# Reviewing nanobody designs against TusB

The target is the sulfurtransferase complex subunit TusB from Gammaproteobacteria.

Target sequence: MKLITLTKPLLDTTALSAICAPGDAILLRQDAVYLCLQPGLTLPVPVLALASDVQWRNIVPQTKVELIDDARWVELCASANQNLLWN

Starting nanobody, numbered sequentially along the chain: QVQLQESGGGLVQAGGSLRLSCAASGRTDSIDGTGWFRQAPGKEREFVAAVSKLSGSTYYADSVKGRFTISRDNAKNTVFLQMNSLKPEDTAVYYCAGARFFGGELGESEFDYWGKGTQVTVSS

Predicted starting complex, target first:
């Protein structure tokens, strides 16, 4: 599994989708959690958001995204074969 | 592709317990969420419980909260539904369902793979 982390709210979905493979996951962190407000966001792999970043910004997600806590974030990073930061 | 097989159904008296199992085979790495639905005679199929592989979160219908517990054994690609304090209204066919893209949505349309179902009957 490749864990692809976004930290900015700007997204080229075509480019990002090109590096996704079945079983990969996308994690929204920091200002990237504002993408949770974008209706119709569609990516070819599951999308997660860090709950602490969402809560600090008072975001109510408007798209299909599951929230994870810090402990689960650490577990996912440790179990991933590759951790990729997408800026 | 993916096959889901339920087991553990049967007849039990009210107040009793049952444990359902859902074993997944095939391309199981494509499943993010696994859940249970049930259908009583003459009723629409309804959501019971689900667990997310990626988030680890569990989800329950209000009617089963506190009585049912869903869990996942990652090593065996198996999901369990522990059903305690069973009531006659829990009588239904229980279906295991799997989702490739589980975003916490609990409707039937979010699940891609379905088992054949197992009968649970709770006598008064």
């Amino acid at each position: 599994m490749k864990l692809i982390t976004l930290t900015k709210p700007l997204l080229d979905t075509t480019a990002l989708s090109a590096i996704c493979a079945p079983g990969d996951a996308i994690l929204l962190r920091q200002d990237a959690v504002y993408l949770c407000l974008q209706p119709g966001l569609t990516l070819p792999v599951p999308v997660l958001a860090l709950a602490s970043d969402v809560q600090w910004r008072n975001i109510v997600p408007q798209t299909k995204v599951e929230l994870i806590d810090d402990a689960r974030w650490v577990e996912l990073c440790a179990s991933a074969n590759q951790n990729l930061l997408w800026n | 592709q993916v096959q889901l097989q339920e087991s553990g159904g049967g007849l039990v008296q009210a107040g009793g317990s049952l444990r359902l199992s859902c074993a997944a085979s095939g391309r199981t790495d494509s499943i993010d969420g696994t859940g249970w639905f049930r259908q009583a005679p003459g009723k629409e199929r309804e959501f019971v419980a689900a667990v997310s592989k990626l988030s680890g979160s569990t989800y329950y219908a209000d009617s089963v909260k506190g009585r049912f517990t869903i869990s996942r054994d990652n090593a065996k690609n198996t999901v369990f539904l522990q059903m305690n304090s069973l009531k006659p209204e829990d009588t239904a066919v229980y279906y295991c369902a799997g989702a490739r893209f589980f975003g916490g949505e609990l409707g039937e349309s979010e699940f891609d793979y379905w088992g054949k179902g197992t009968q649970v009957t709770v006598s008064s």

All structures, and all judgments of whether a mutation strengthened, weakened or preserved binding, were computed rather than measured.

## CDR2 and its neighbouring loops

The first design was L54D/F102W. In CDR2, L54 packed against target A25, P46 and L48 and made a backbone hydrogen bond to target R72, while F102 in CDR3 lay against target E66. The pair ranked far worse than the starting nanobody, which remained the incumbent. No reliable pose emerged. A carboxylate is a poor match for a nonpolar patch, though the bulkier tryptophan may also have contributed.

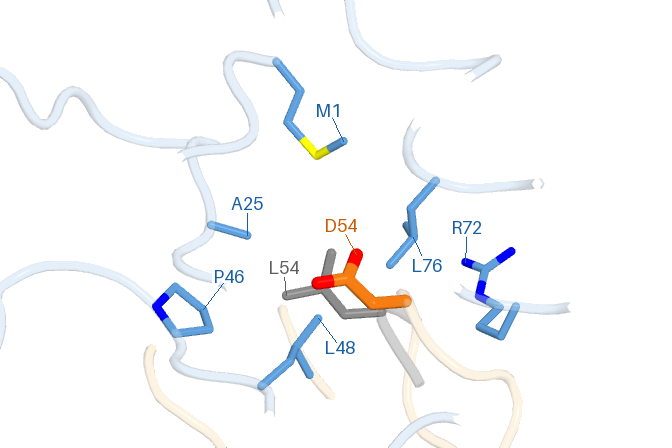
L54D overlaid on the earlier pose near target A25, P46, L48 and R72, with the old side chain gray, the new one orange and target residues blue. Dashes in these pictures mark polar contacts in a single prediction; the discussion ignores those that don't recur across predictions.

S52Q lengthened a CDR2 serine that hydrogen-bonded to target E66. It was expected to hurt badly, and the binder could not be placed with confidence. Glutamine can also donate a hydrogen bond, so its extra reach was the likely problem.

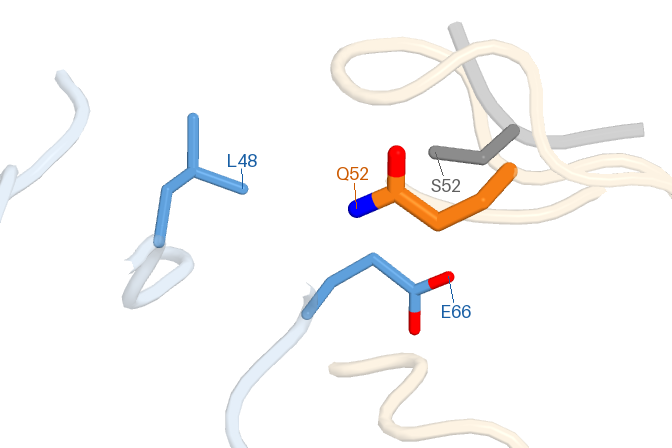
S52Q beside target L48 and E66.

D29M/S57K changed peripheral residues: D29 in CDR1 grazed target G23, and S57 in CDR2 grazed target E66. This design ranked better and became the incumbent. M29 packed against target G23, and K57 hydrogen-bonded to the backbone of target L67. Longer side chains apparently bridged gaps at the rim, but neither mutation was tested alone.

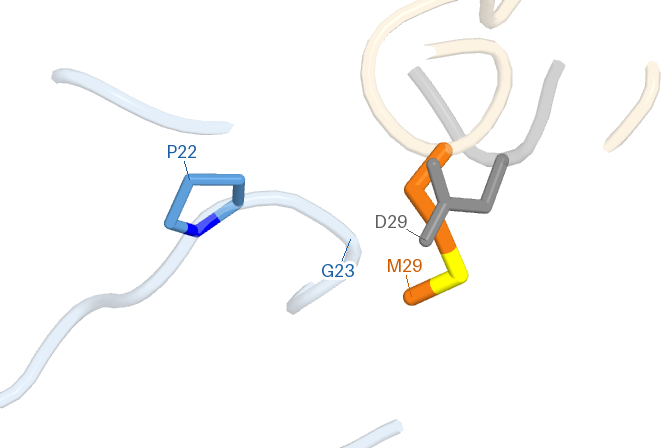
D29M beside target P22 and G23.

L54F/G103T put an aromatic ring in place of the leucine on target A25, P46 and L48, and replaced a CDR3 glycine that lightly brushed target K64, V65 and E66. The combination was expected to hurt and was dropped. F54 kept the leucine's contacts and added target M1, and T103 packed on target K64, but binder F101 lost its backbone hydrogen bond to that lysine. The added bulk may have unsettled either loop.

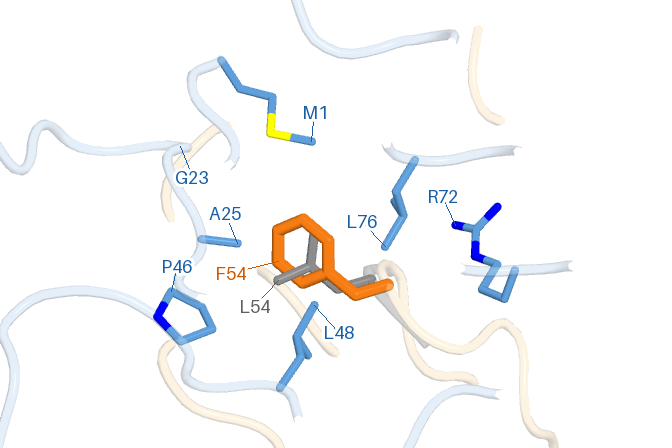
L54F among target M1, A25, P46, L48 and R72.

S55Q/E110Y altered a CDR2 serine that packed against and hydrogen-bonded to target E66, along with the CDR3 glutamate that formed a salt bridge with target K64. It ranked far worse than the incumbent and gave no dependable pose. Crowding near E66, loss of the charge pair, or both could have been responsible.

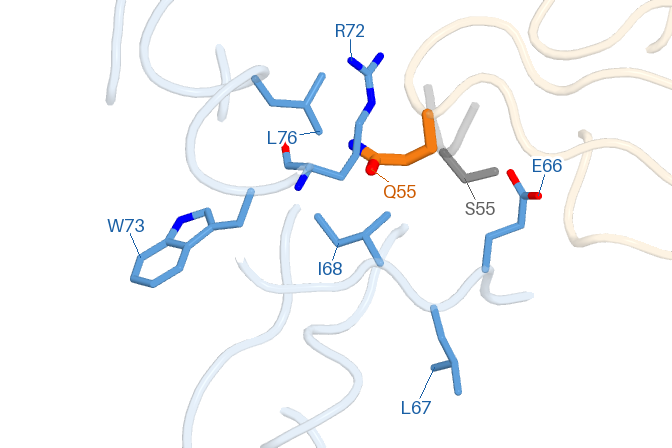
S55Q overlaid on the earlier pose near target E66, I68 and R72.

## CDR3 and the nonpolar patch around target P46

G103W placed a large ring where the glycine had only skimmed target K64 through E66. The ranking hardly moved, and the incumbent stayed. W103 packed on target K64, while binder F101 lost its backbone hydrogen bond and binder E110 its salt bridge to that residue. The new packing may have offset those losses.

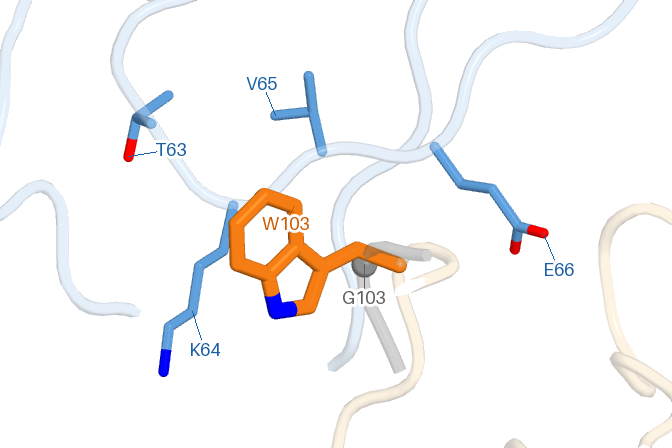
G103W alongside target T63, K64, V65 and E66.

L54M exchanged the leucine on target A25, P46 and L48 for another aliphatic side chain. It was expected to make little difference and was not adopted. Methionine reproduced the packing and the backbone hydrogen bond to target R72, probably because it is nonpolar and flexible enough to fill the same space.

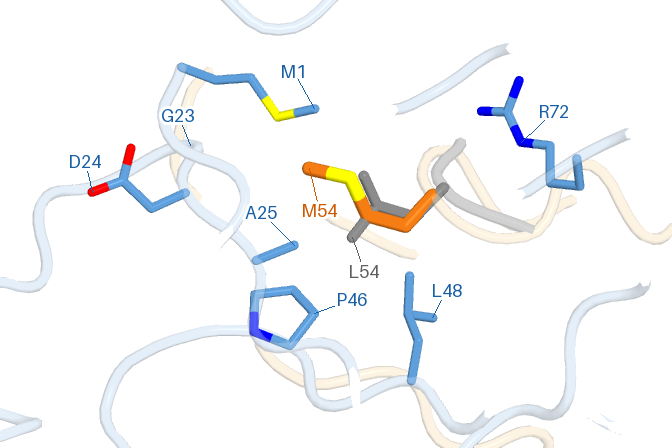
L54M near target A25, P46, L48 and R72.

F101S removed a CDR3 ring that, in the incumbent, rested on target P44 and V45 while its backbone hydrogen-bonded to target K64. The design ranked about level and was set aside. Serine kept only the backbone bond, suggesting that the ring had been contributing little overall.

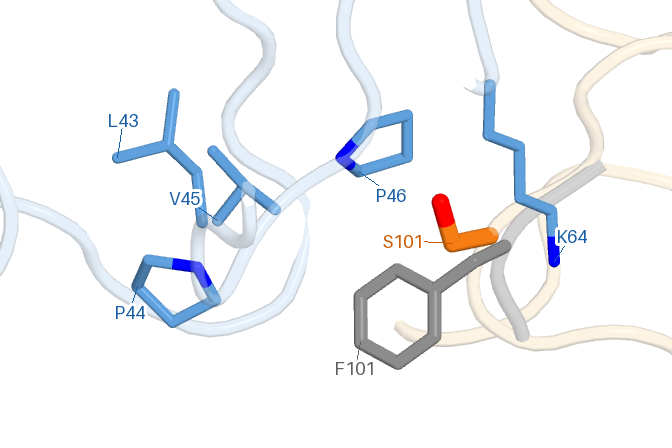
F101S near target P44, V45, P46 and K64.

E110W replaced the glutamate paired with target K64. This mutation ranked worse. Tryptophan packed against the lysine but could not complement its charge, a plausible cost. Since G103W had lost the same salt bridge without penalty, that may not be the whole explanation.

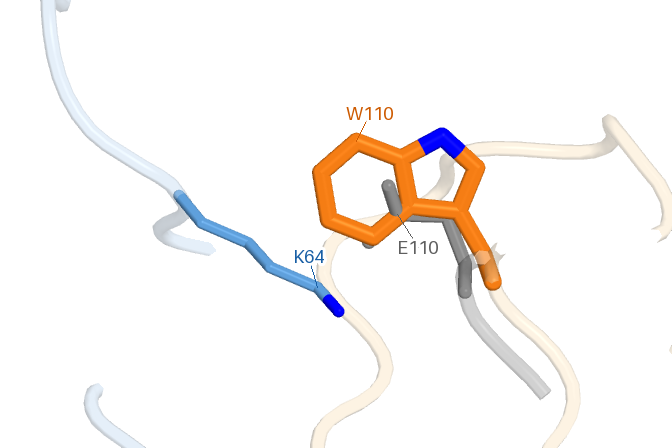
E110W beside target K64.

L54D/F101W changed the leucine on target A25, P46 and L48 together with the phenylalanine on target P44 and V45. The pair was expected to hurt severely, and no credible pose was found. Aspartate at 54, shared with the first design, was the natural suspect, although the tryptophan's effect could not be separated.

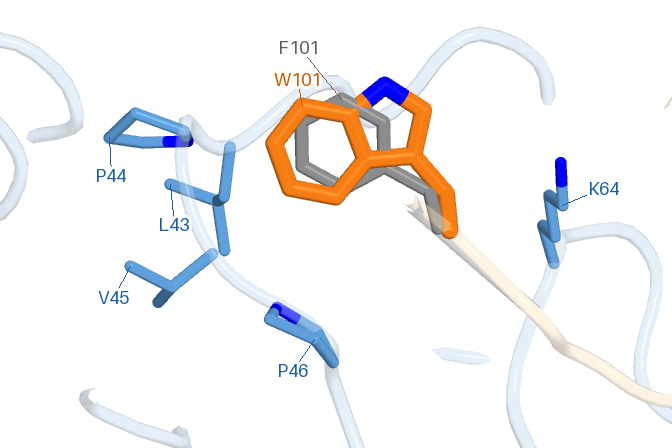
F101W overlaid on the earlier pose near target P44, V45, P46 and K64.

L54I swapped the leucine on that same target patch for its isomer. It ranked far worse, leaving the binding mode unresolved. Nonpolar character was evidently not enough. Isoleucine branches next to the backbone, unlike leucine and methionine, and may have distorted the loop or the hydrogen bond to target R72.

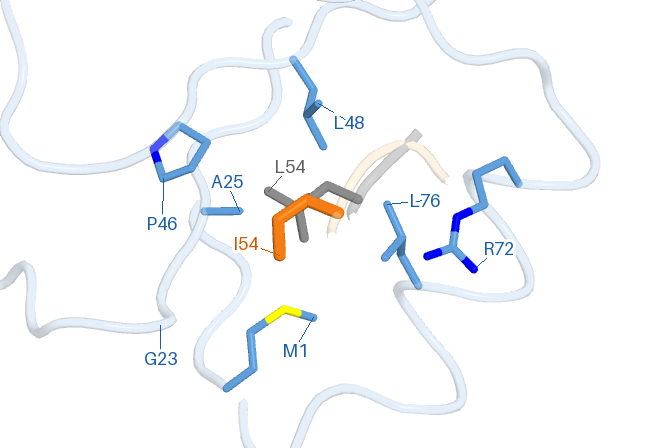
L54I near target A25, P46, L48 and R72.

F101L put a smaller hydrophobic residue where the ring met target P44 and V45. It was expected to help greatly and became the incumbent. L101 packed on target V45 and P46, and binder E105 gained a contact with target K64. Given that serine had merely matched phenylalanine, leucine probably offered a better fit than either, with useful packing and less bulk than the ring.

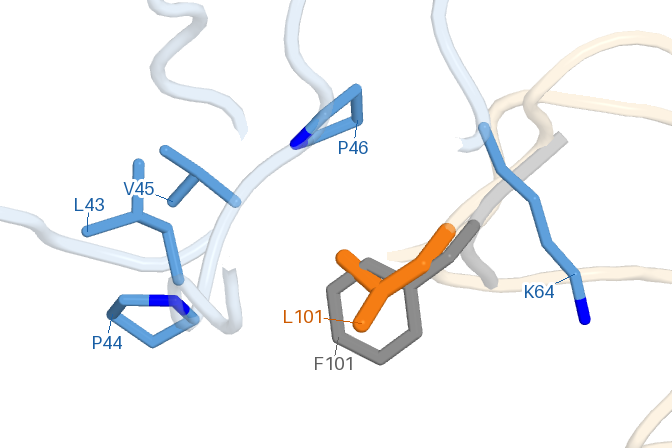
F101L near target P44, V45, P46 and K64.

E105Q neutralized the CDR3 glutamate that now lay against target K64. It ranked much the same as the incumbent, which was retained. Q105 made no consistent contact with the target, so this interaction seemed dispensable.

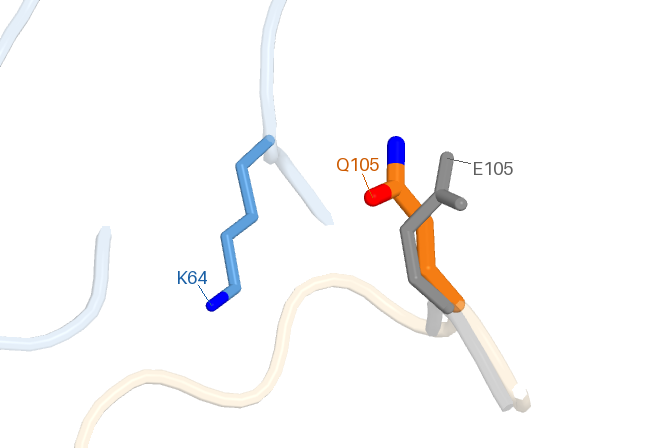
E105Q near target K64.

L54D was then tested alone, replacing the leucine over target A25, P46 and L48. It was expected to hurt greatly and produced no trustworthy pose. Aspartate was thus sufficient to disrupt the prediction, probably because covering a charge with nonpolar surface is costly. F102W and F101W, seen only alongside it, remained open questions.

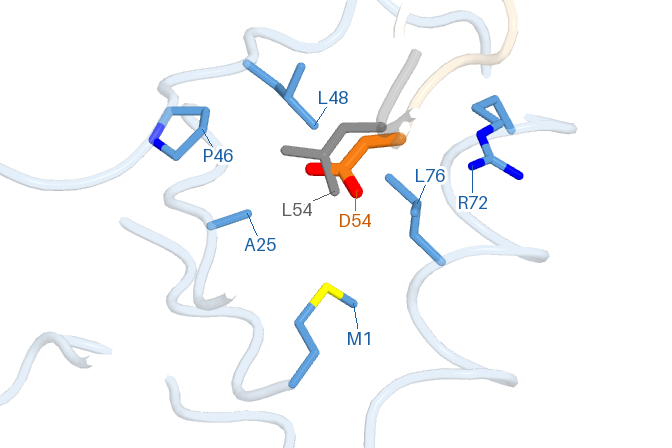
L54D overlaid on the earlier pose near target A25, P46, L48 and R72.

L54F/L101D changed both leucines flanking target P46, of which L54 also touched target A25 and L48, and L101 target V45. The design ranked far worse. F54 preserved the old contacts, whereas D101 left the nonpolar surface to pack on target K64 and form a backbone hydrogen bond with it. Binder K57 lost its bond to target L67, and binder F102 and D32 lost their contacts with target E66. Giving up the L101 packing probably mattered, but F54 could have shared the blame.

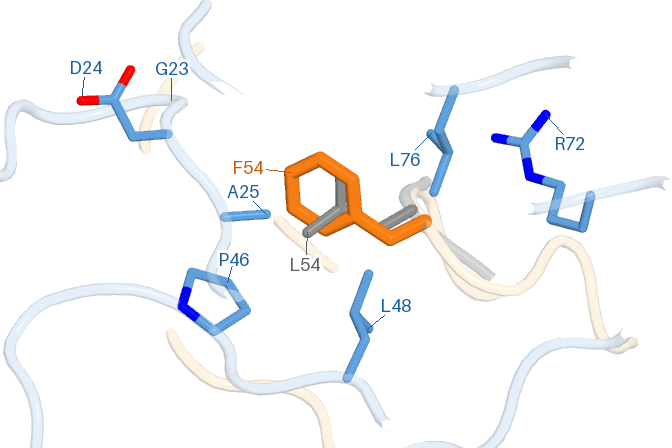
L54F near target A25, P46, L48 and R72.

## Around target E66 and P46

S55H/L101P replaced the serine bonded to target E66 and the leucine on target V45 and P46. It was expected to hurt substantially, and the model settled on no confident arrangement. Histidine may have crowded E66, and proline may have bent CDR3 out of shape.

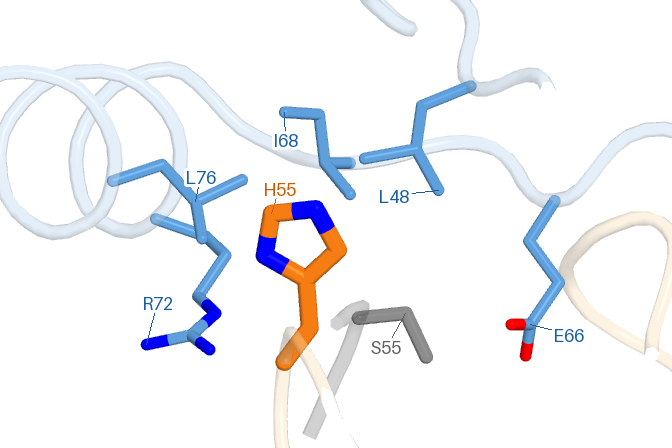
S55H overlaid on the earlier pose near target L48, E66, I68 and R72.

D32S changed a CDR1 aspartate that packed on target P46 but sat close to the similarly charged target E66. It ranked better and took over as the incumbent. Serine kept the P46 contact, so relief of charge repulsion was the likely benefit.

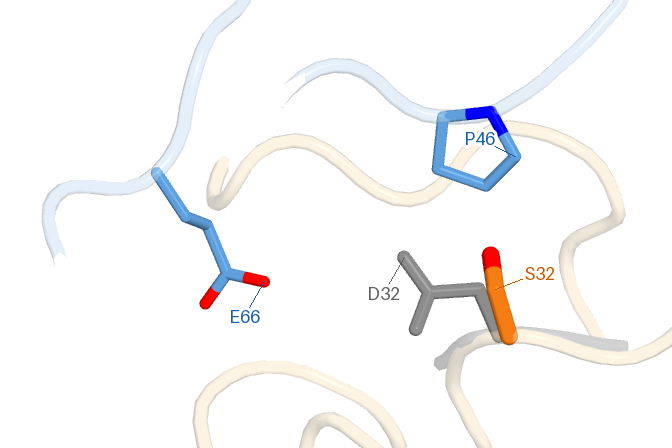
D32S near target P46 and E66.

R100E reversed the charge of a CDR3 residue that only just reached target P46. The predicted effect was negligible, and the incumbent stood. Glutamate made equally slight contact, consistent with a side chain largely outside the interface.

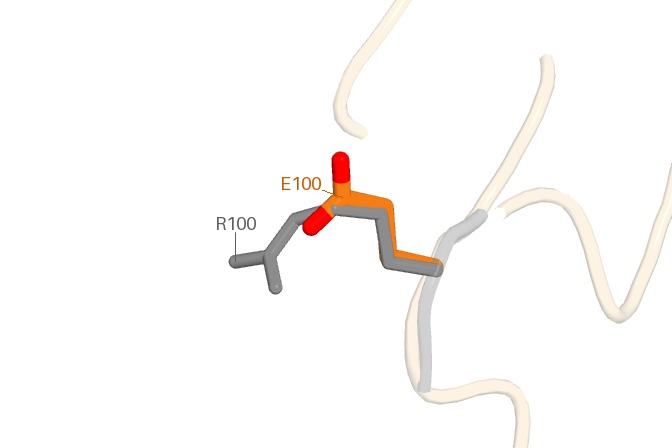
R100E, with no target residue close enough to be drawn.

S55E/L101I altered the serine on target E66 and the leucine that packed on target V45 and P46, its backbone now hydrogen-bonded to target K64. The design ranked far worse and was rejected. The binder adopted a different pose, with I101 on target A51, L67, I68 and D69. E55 formed a salt bridge with target R72 and a backbone hydrogen bond with target E66, but also brought like charges together there. That repulsion or isoleucine's branching may have disfavored the original pose.

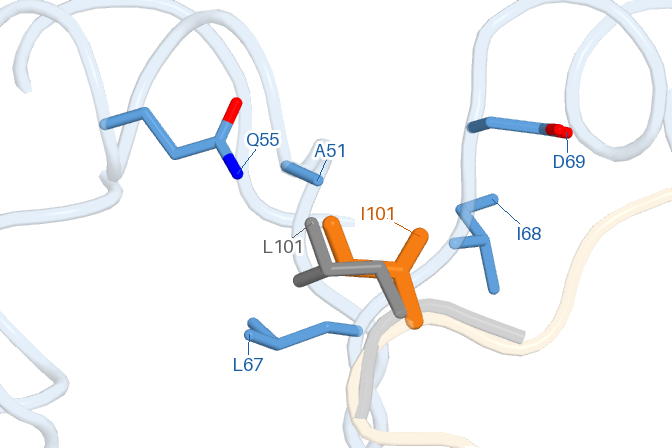
L101I near target A51, L67, I68 and D69, with the old binder overlaid on the new pose.

## The assembled interface

The best design carried D29M/D32S/S57K/F101L. It ranked far better than the start, and its interface was predicted with confidence.

Final sequence: QVQLQESGGGLVQAGGSLRLSCAASGRTMSISGTGWFRQAPGKEREFVAAVSKLSGKTYYADSVKGRFTISRDNAKNTVFLQMNSLKPEDTAVYYCAGARLFGGELGESEFDYWGKGTQVTVSS

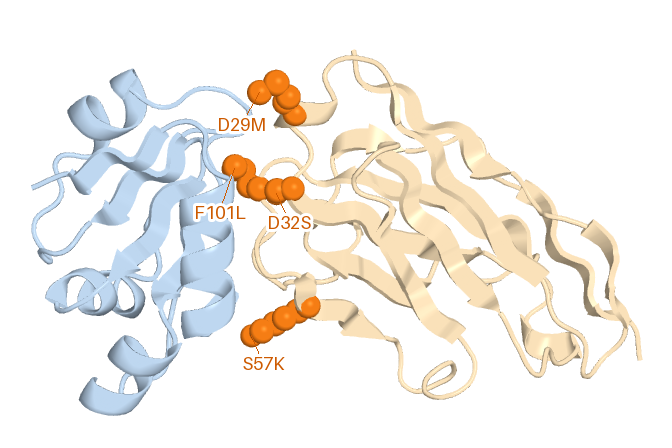
The final complex, with the target pale blue, the binder pale orange and side chains that differ from the start as orange spheres.

The predictions favor aliphatic side chains on both sides of target P46. Binder position 54, over target A25, P46 and L48, suits leucine or methionine; aspartate and isoleucine should be avoided, and phenylalanine appeared only in pairs that ranked worse. At binder position 101, against target V45 and P46, leucine is preferred to phenylalanine or serine.

Target E66 favors hydrogen-bond donors, supplied by binder S52, S55 and Y59, and a neutral residue at binder position 32. Position 52 should stay small, and probably 55 too, although its replacements were never tested alone. Keep binder E110 opposite target K64, and preserve the backbone hydrogen bonds from binder K53 and L54 to target R72. At the rim, binder M29 and K57 are favored as a pair, reaching target G23 and L67. Binder positions 100, 103 and 105 tolerated single mutations without predicted gain.